Tuning a nanobody against a PC4 domain protein

The surface this nanobody covers is a helix and the strands beside it, where leucine, valine and aromatic side chains lie among lysines and other polar residues. It belongs to a transcriptional coactivator p15 (PC4) C-terminal domain-containing protein from Eubacteriales. All structures and binding effects here are computed estimates that would take experiments to confirm.

Target sequence: MADFKNKAAKMGGQSFVVDIKCKQNHTWQGNVTWVEQKKTLPFRSALELLKLMDSAMEAMAPEEEKPEDWQ

Starting nanobody: QVQLVESGGGSVQAGGSLRLSCAASGSTSSLKIVAWFRQAPGKGREGVAVIGDMSRVADAVKGRFTISQDNAKNTLYLQMNSLKPEDTAMYYCAASTSYNFWNALSDEGIYDYWGQGTQVTVSS

In silico complex, binder last:
Amino acid sequence: MADFKNKAAKMGGQSFVVDIKCKQNHTWQGNVTWVEQKKTLPFRSALELLKLMDSAMEAMAPEEEKPEDWQ
Amino acid sequence: QVQLVESGGGSVQAGGSLRLSCAASGSTSSLKIVAWFRQAPGKGREGVAVIGDMSRVADAVKGRFTISQDNAKNTLYLQMNSLKPEDTAMYYCAASTSYNFWNALSDEGIYDYWGQGTQVTVSS
Repeated sequence: MADFKNKAAKMGGQSFVVDIKCKQNHTWQGNVTWVEQKKTLPFRSALELLKLMDSAMEAMAPEEEKPEDWQ
Repeated sequence: QVQLVESGGGSVQAGGSLRLSCAASGSTSSLKIVAWFRQAPGKGREGVAVIGDMSRVADAVKGRFTISQDNAKNTLYLQMNSLKPEDTAMYYCAASTSYNFWNALSDEGIYDYWGQGTQVTVSS
């Protein structure tokens, strides 16, 4: 059996561990750890959490492959 | 091609306040984050505060310093309250086209533009 399809399984994402520490019926607050970079930051809302994850993804994005001088 | 110019530094007694300003000019629409760094004599440069679509301050100044910006004036501010002698340093404004809050206070290498600095001296 040819095994030619098994070599392309390296595309990984970024991983986050979210430790949500809600107080009573408060909104989401806690700490988010970016696993690959071993960094932890606090967040005080669900929106902040999403912005932190977006910032991590944008920081890891490779440079755009289409040059901007193309129309 | 962004120029950053700091102002507002000076000497103050411990417990006092200062407000630093950083005026940005040139192609500022590409900037994603702007920050304040500081460097005490004989020490490395350290991040103090950063702002973009949210803000962070370093633990050492939390509760005492506030970063803000006025987009209409392209001006970044650092309000410094309850100043301590250990806050004595040259303060620098920096800006980046990179959207990276995770390394914003720890990695000065992500910043593309720097001001000349303004001296803050806090005496006891």

Residues are numbered sequentially along each chain, without an antibody numbering scheme. At the start, the binder reaches the target through two of its loops, with Asp53, Met54 and Arg56 in CDR2 and the stretch from Tyr99 to Asn103 in CDR3. Each trial makes one mutation in the best design so far, called the parent.

Trial 1. Leu31 to Ile, in CDR1, makes the binder no better or worse at holding the target, according to the prediction. Neither side chain keeps up a contact with the target, so moving a branch point here probably has little to act on. Elsewhere, binder Trp102 loses touch with target Phe16, at no evident cost. The starting design remains the parent.

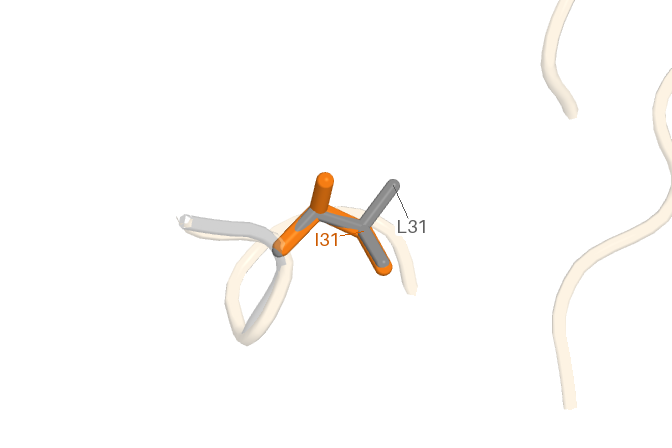
Leu31 to Ile, with the old binder laid onto the new pose, the old side chain gray and the new one orange; target residues, blue in close-ups, are too distant to appear. Only one of the repeated predictions is pictured each time, with dashes for its possible hydrogen bonds; the discussion ignores those that don't recur across predictions.

Trial 2. The Asn103 to Tyr variant, changed in CDR3, outperforms the parent in predicted binding. The asparagine makes a hydrogen bond to target Lys39, whereas the tyrosine rests against that lysine and hydrogen bonds to target Gln37. A ring suits the long hydrocarbon stem of a lysine, and combining it with a polar tip plausibly explains the gain. Tyr103 is carried forward.

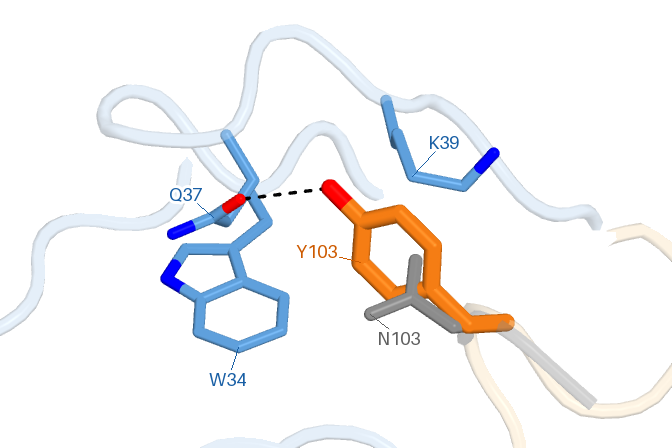
Asn103 to Tyr, with target Trp34, Gln37 and Lys39.

Trial 3. When Met54 to Glu is applied in CDR2, binding is expected to weaken sharply. The methionine lies against Lys51 and Leu52 on the target helix, and the variant has no reliable modelled placement. A nearby lysine might seem to invite an acid, but burying a charge beside a leucine is likely costly, and target Glu48 is close too. Met54 stays.

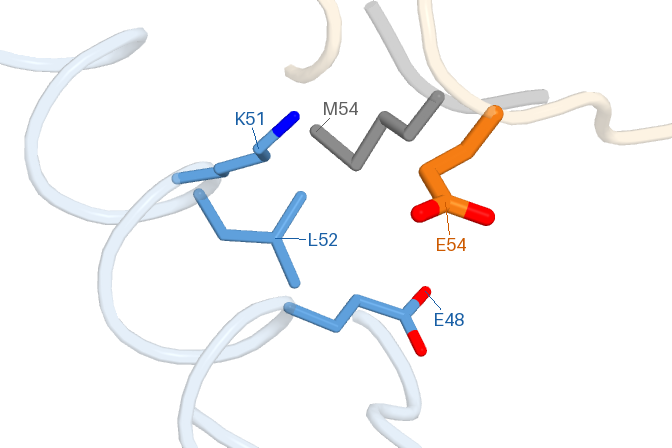
Met54 to Glu, with target Glu48, Lys51 and Leu52.

Trial 4. With Ser55 to Pro in the binder's CDR2, the modelled complex seems more loosely bound. The serine only grazes target Arg44, so its contacts say little about the loss, and how the variant sits is uncertain. Proline restricts the backbone and may bend the loop out of a useful shape. The serine is kept.

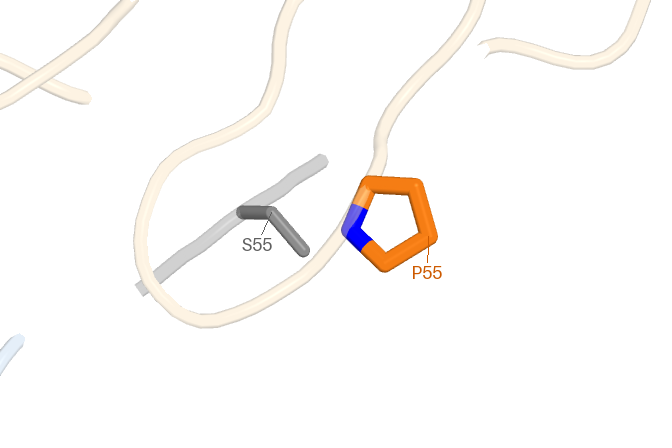
Binder Ser55 to Pro, with no target residue near enough to draw.

Trial 5. With Ser106 to Asp in place in CDR3, the binder is predicted to match the parent. A glancing contact with target Lys39 becomes a salt bridge, while binder Tyr99 loses its contact with target Asp54. The two changes may offset each other, or the charge pair may barely repay the cost of displacing water. The mutation is not carried forward.

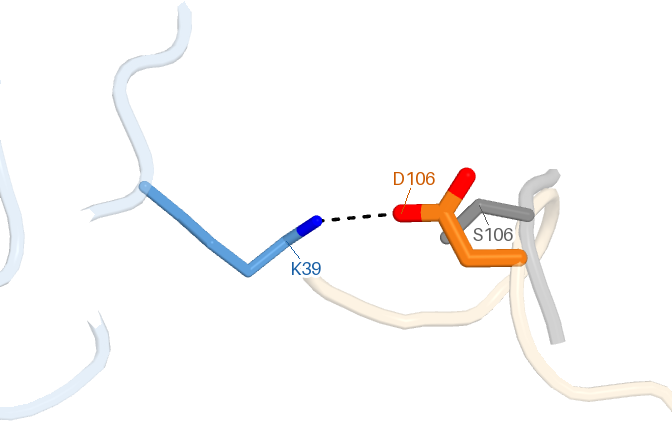
Ser106 to Asp, with target Lys39.

Trial 6. According to the prediction, Tyr99 to Asp in CDR3 makes the binder worse at holding the target. The tyrosine lies across Asp54, Ser55 and Glu58 of the target helix and makes a backbone hydrogen bond to that serine. Aspartate keeps only the backbone bond. Losing the ring's coverage and bringing a negative charge near acidic residues could both contribute. The parent stands.

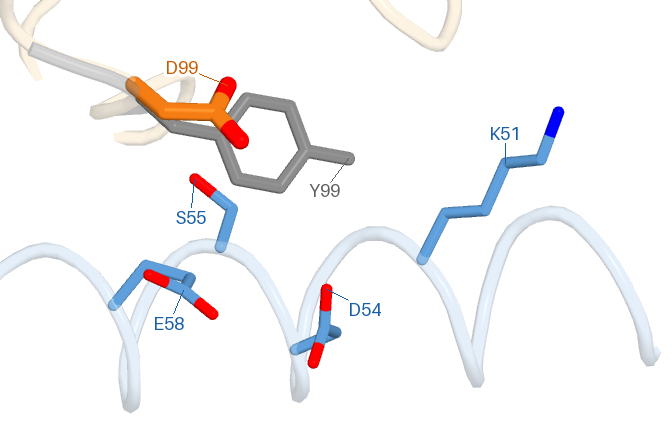
Tyr99 to Asp, with target Lys51, Asp54, Ser55 and Glu58.

Trial 7. The Tyr99 to His variant's computed binding is on a par with the parent's. Histidine preserves the backbone bond to target Ser55 and still leans on target Ser55 and Glu58. It gives up the contact with target Asp54 but adds a hydrogen bond to Glu58. A smaller polar ring thus appears to be an adequate substitute, though without a gain Tyr99 stays.

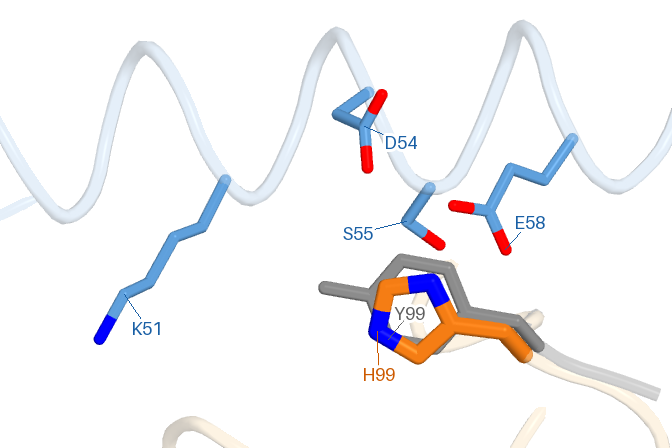
Tyr99 to His, with target Lys51, Asp54, Ser55 and Glu58.

Trial 8. When Met54 to Trp is applied in CDR2, the predicted hold on the target weakens. The methionine's fit against target Lys51 and Leu52 gives way to an arrangement too uncertain to interpret. Both side chains are hydrophobic, which suggests that shape matters as well: a broad, rigid ring system may not settle where a slim, flexible chain does. The mutation is dropped.

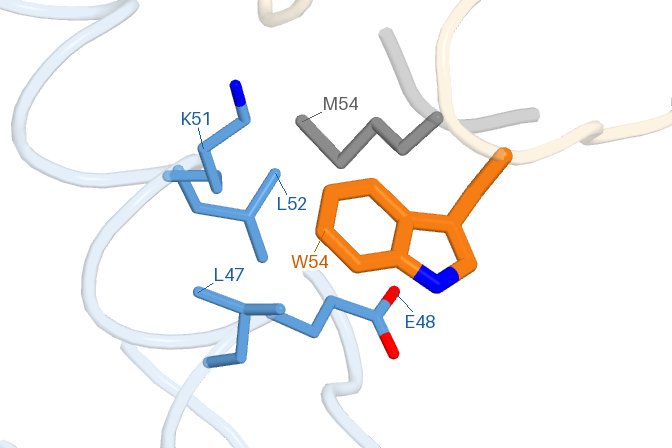
Met54 to Trp, with target Leu47, Glu48, Lys51 and Leu52.

Trial 9. With Trp102 to Val in CDR3, the computed complex seems far more loosely bound. The tryptophan spans the site, touching Val32, Trp34, Lys39, Thr40 and Leu41 on the target's strands and Leu52, Ser55 and Ala56 on its helix. It also donates a hydrogen bond to the backbone of Leu52. The variant cannot be placed with confidence, but valine is presumably too small to fill this space, and its side chain has no donor. Trp102 is retained.

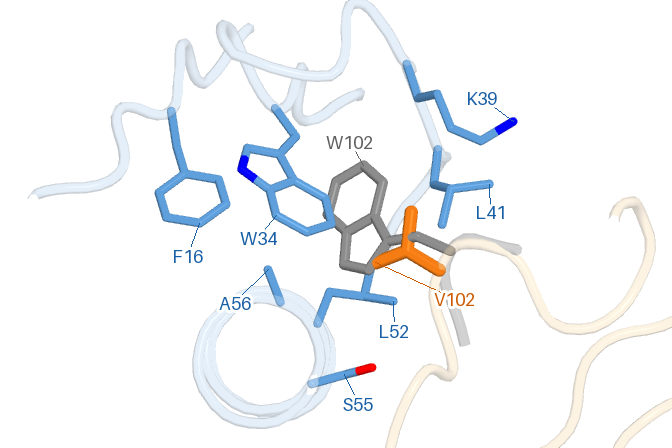
Trp102 to Val, with the variant laid onto the parent's pose among target Phe16, Trp34, Lys39, Leu41, Leu52, Ser55 and Ala56.

Trial 10. With Asn100 to Glu in place in CDR3, the binder is predicted to underperform the parent. Asparagine sits against target Ala59, while glutamate only brushes it and target Ser55. Other binder residues shift too. Asp53 loses its backbone bond to target Lys51, Tyr99 leaves target Asp54, and Phe101 moves its packing from target Ser55 to Leu52. The longer, charged side chain may unsettle the fit along the helix, and it is not kept.

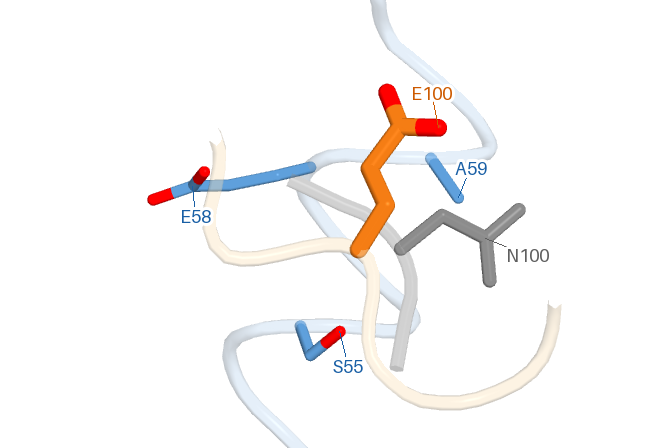
Asn100 to Glu, with target Ser55, Glu58 and Ala59.

Trial 11. Asn100 to Ser leaves the binder with a poorer predicted hold on the target. Serine also makes only faint contact with target Ser55 and Ala59, and binder Tyr99 loses its backbone hydrogen bond to target Ser55. Since serine is neutral, charge alone cannot explain the losses at this position. Asparagine's particular size and shape may be what counts, and it stays.

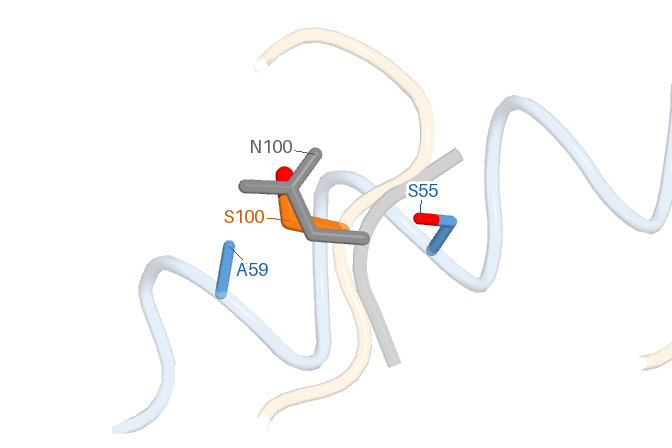
Asn100 to Ser, with target Ser55 and Ala59.

Trial 12. The Met54 to Arg variant falls far short of the parent in predicted binding. No dependable pose shows what replaces this CDR2 methionine's contacts with target Lys51 and Leu52. With either charge faring much worse and tryptophan also losing ground, the likeliest reading is that the spot suits a nonpolar side chain of moderate size. The parent is unchanged.

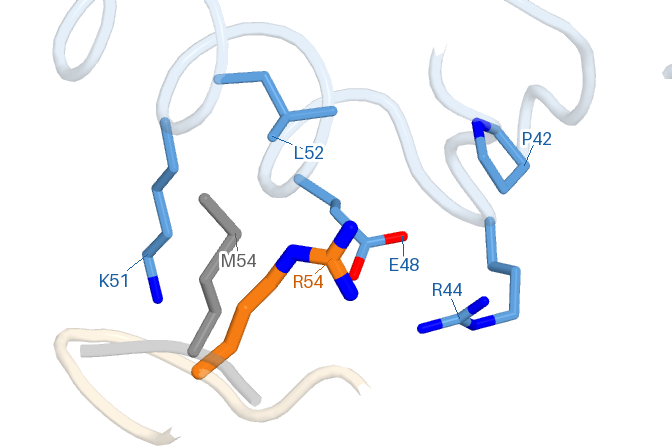
Met54 to Arg, with the variant laid onto the parent's pose beside target Pro42, Arg44, Glu48, Lys51 and Leu52.

Trial 13. When Asn100 to Ala is applied in CDR3, binding is expected to weaken. The mutation trims the side chain that meets target Ala59 to a methyl group, and the variant's position on the target is unclear. As with glutamate and serine, the loss may reflect a poorer local fit or less support for the loop's shape. Asn100 remains.

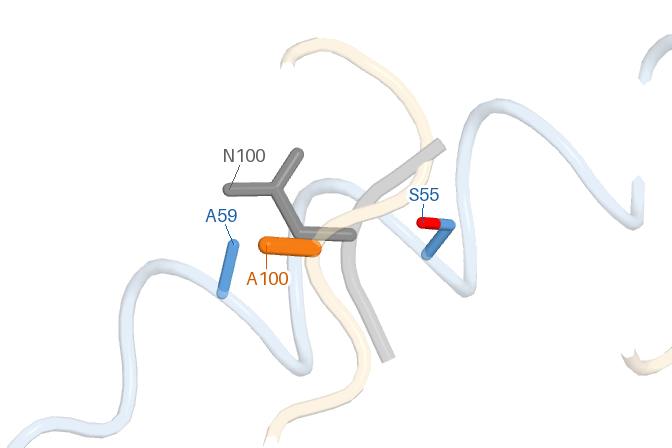
Asn100 to Ala, with target Ser55 and Ala59.

Trial 14. With Phe101 to Tyr in CDR3, the modelled complex seems more tightly bound. The backbone hydrogen bond to target Ser55 persists, but the ring no longer presses against that serine, and the added hydroxyl has no evident partner on the target. The contacts do not explain the improvement. Tyr101 joins Tyr103 in the new parent.

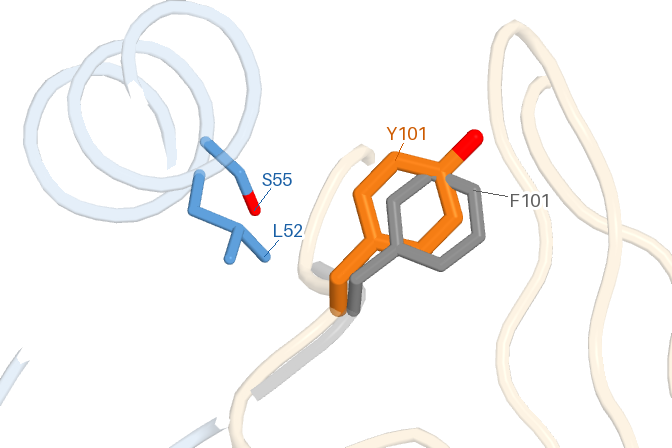
Phe101 to Tyr, with target Leu52 and Ser55.

Trial 15. With Tyr99 to Phe in place, the binder underperforms the parent in the prediction. Only a hydroxyl is removed, yet this CDR3 residue loses its packing against target Asp54 and Ser55, along with its backbone bond to the serine. Contact with target Glu58 is all that remains. Together with the histidine and aspartate results, this suggests that the position needs both a ring and a polar group. Tyr99 is kept.

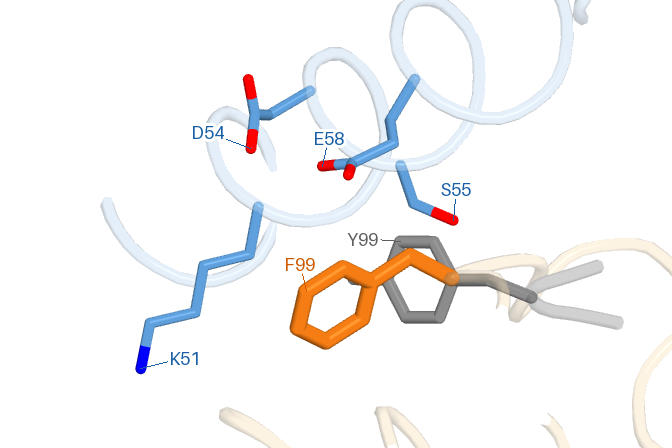
Tyr99 to Phe, with target Lys51, Asp54, Ser55 and Glu58.

Trial 16. According to the prediction, Arg56 to Leu in CDR2 makes the binder better at holding the target. Arginine rests on target Leu41 with no salt bridge to the target, while leucine nestles against both Leu41 and its neighbour Pro42. Binder Tyr101 also gains contact with target Leu52. A compact hydrophobic side chain is probably the better match for this nonpolar stretch of strand. Leu56 is carried forward.

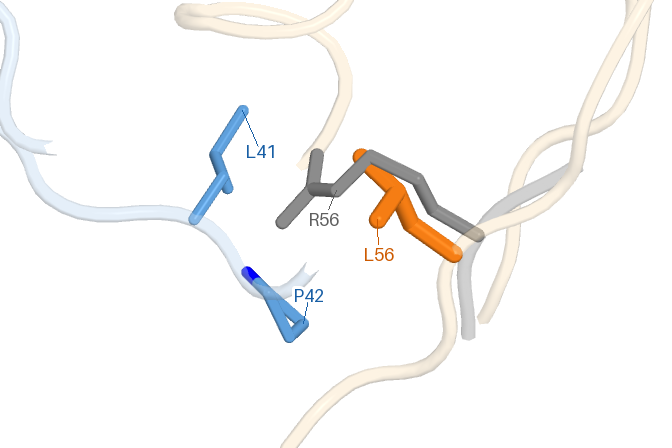
Arg56 to Leu, with target Leu41 and Pro42.

Trial 17. The variant with binder Ser55 to Thr, in CDR2, lags far behind the parent in computed binding. By now the parent's serine makes a backbone hydrogen bond to target Arg44, and threonine keeps it. The losses lie elsewhere in the binder: Asp53 gives up its backbone bond to target Lys51, Leu56 parts from target Pro42, and Tyr99 from target Asp54. Like proline, the branched threonine may limit the shapes the loop can take. The serine stays.

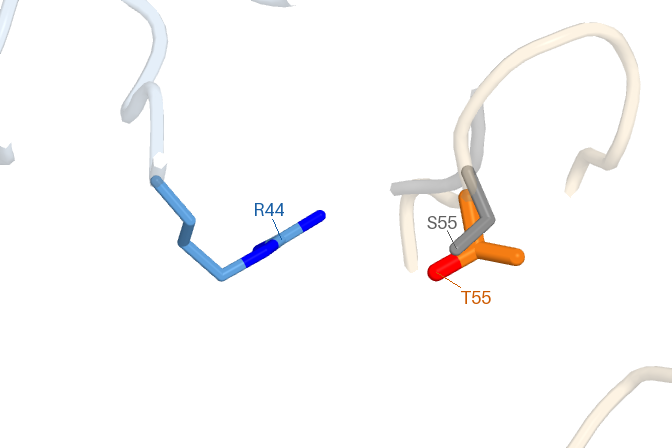
Binder Ser55 to Thr, with target Arg44.

The best design overall comes from trial 16 and combines Asn103 to Tyr, Phe101 to Tyr and Arg56 to Leu. It is predicted to bind far better than the starting nanobody, although confidence in its modelled interface is only moderate.

Final nanobody: QVQLVESGGGSVQAGGSLRLSCAASGSTSSLKIVAWFRQAPGKGREGVAVIGDMSLVADAVKGRFTISQDNAKNTLYLQMNSLKPEDTAMYYCAASTSYNYWYALSDEGIYDYWGQGTQVTVSS

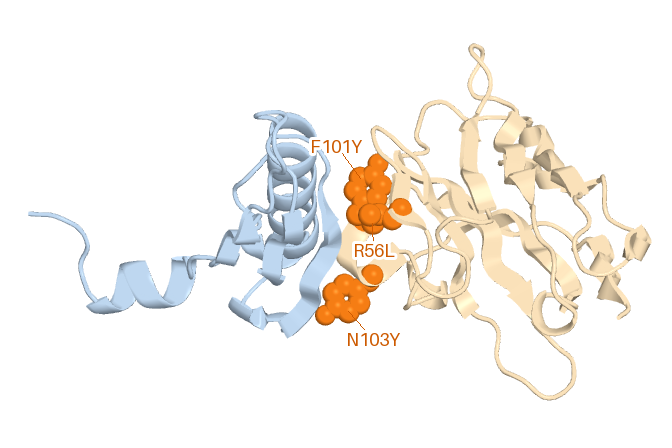
The whole final complex, with the target pale blue, the binder pale orange and the side chains that differ from the start as orange spheres.

For this target, the predictions favor a large aromatic anchor between the strands and the helix, supplied here by binder Trp102. Around it in CDR3, they prefer rings that carry polar groups. That means tyrosine or histidine at 99 beside target Ser55 and Glu58, tyrosine at 101 near target Leu52, and tyrosine at 103 reaching target Gln37 and Lys39. At binder position 100, asparagine against target Ala59 fares better than glutamate, serine or alanine.

In CDR2, the predictions favor medium-sized nonpolar side chains, with methionine at 54 against target Glu48, Lys51 and Leu52, and leucine at 56 over target Leu41 and Pro42. Between them they prefer a small, unbranched serine. Backbone hydrogen bonds link that serine to target Arg44 and binder Asp53 to target Lys51.

The binder changes to avoid, on these predictions, are shrinking the anchor at 102, putting a charge or a bulky ring at 54, placing proline or threonine at 55, and stripping position 99 of either its ring or its polarity. An added salt bridge at 106 brings no clear benefit, so the modelled site appears to reward close packing and well-placed hydrogen bonds more than extra charge.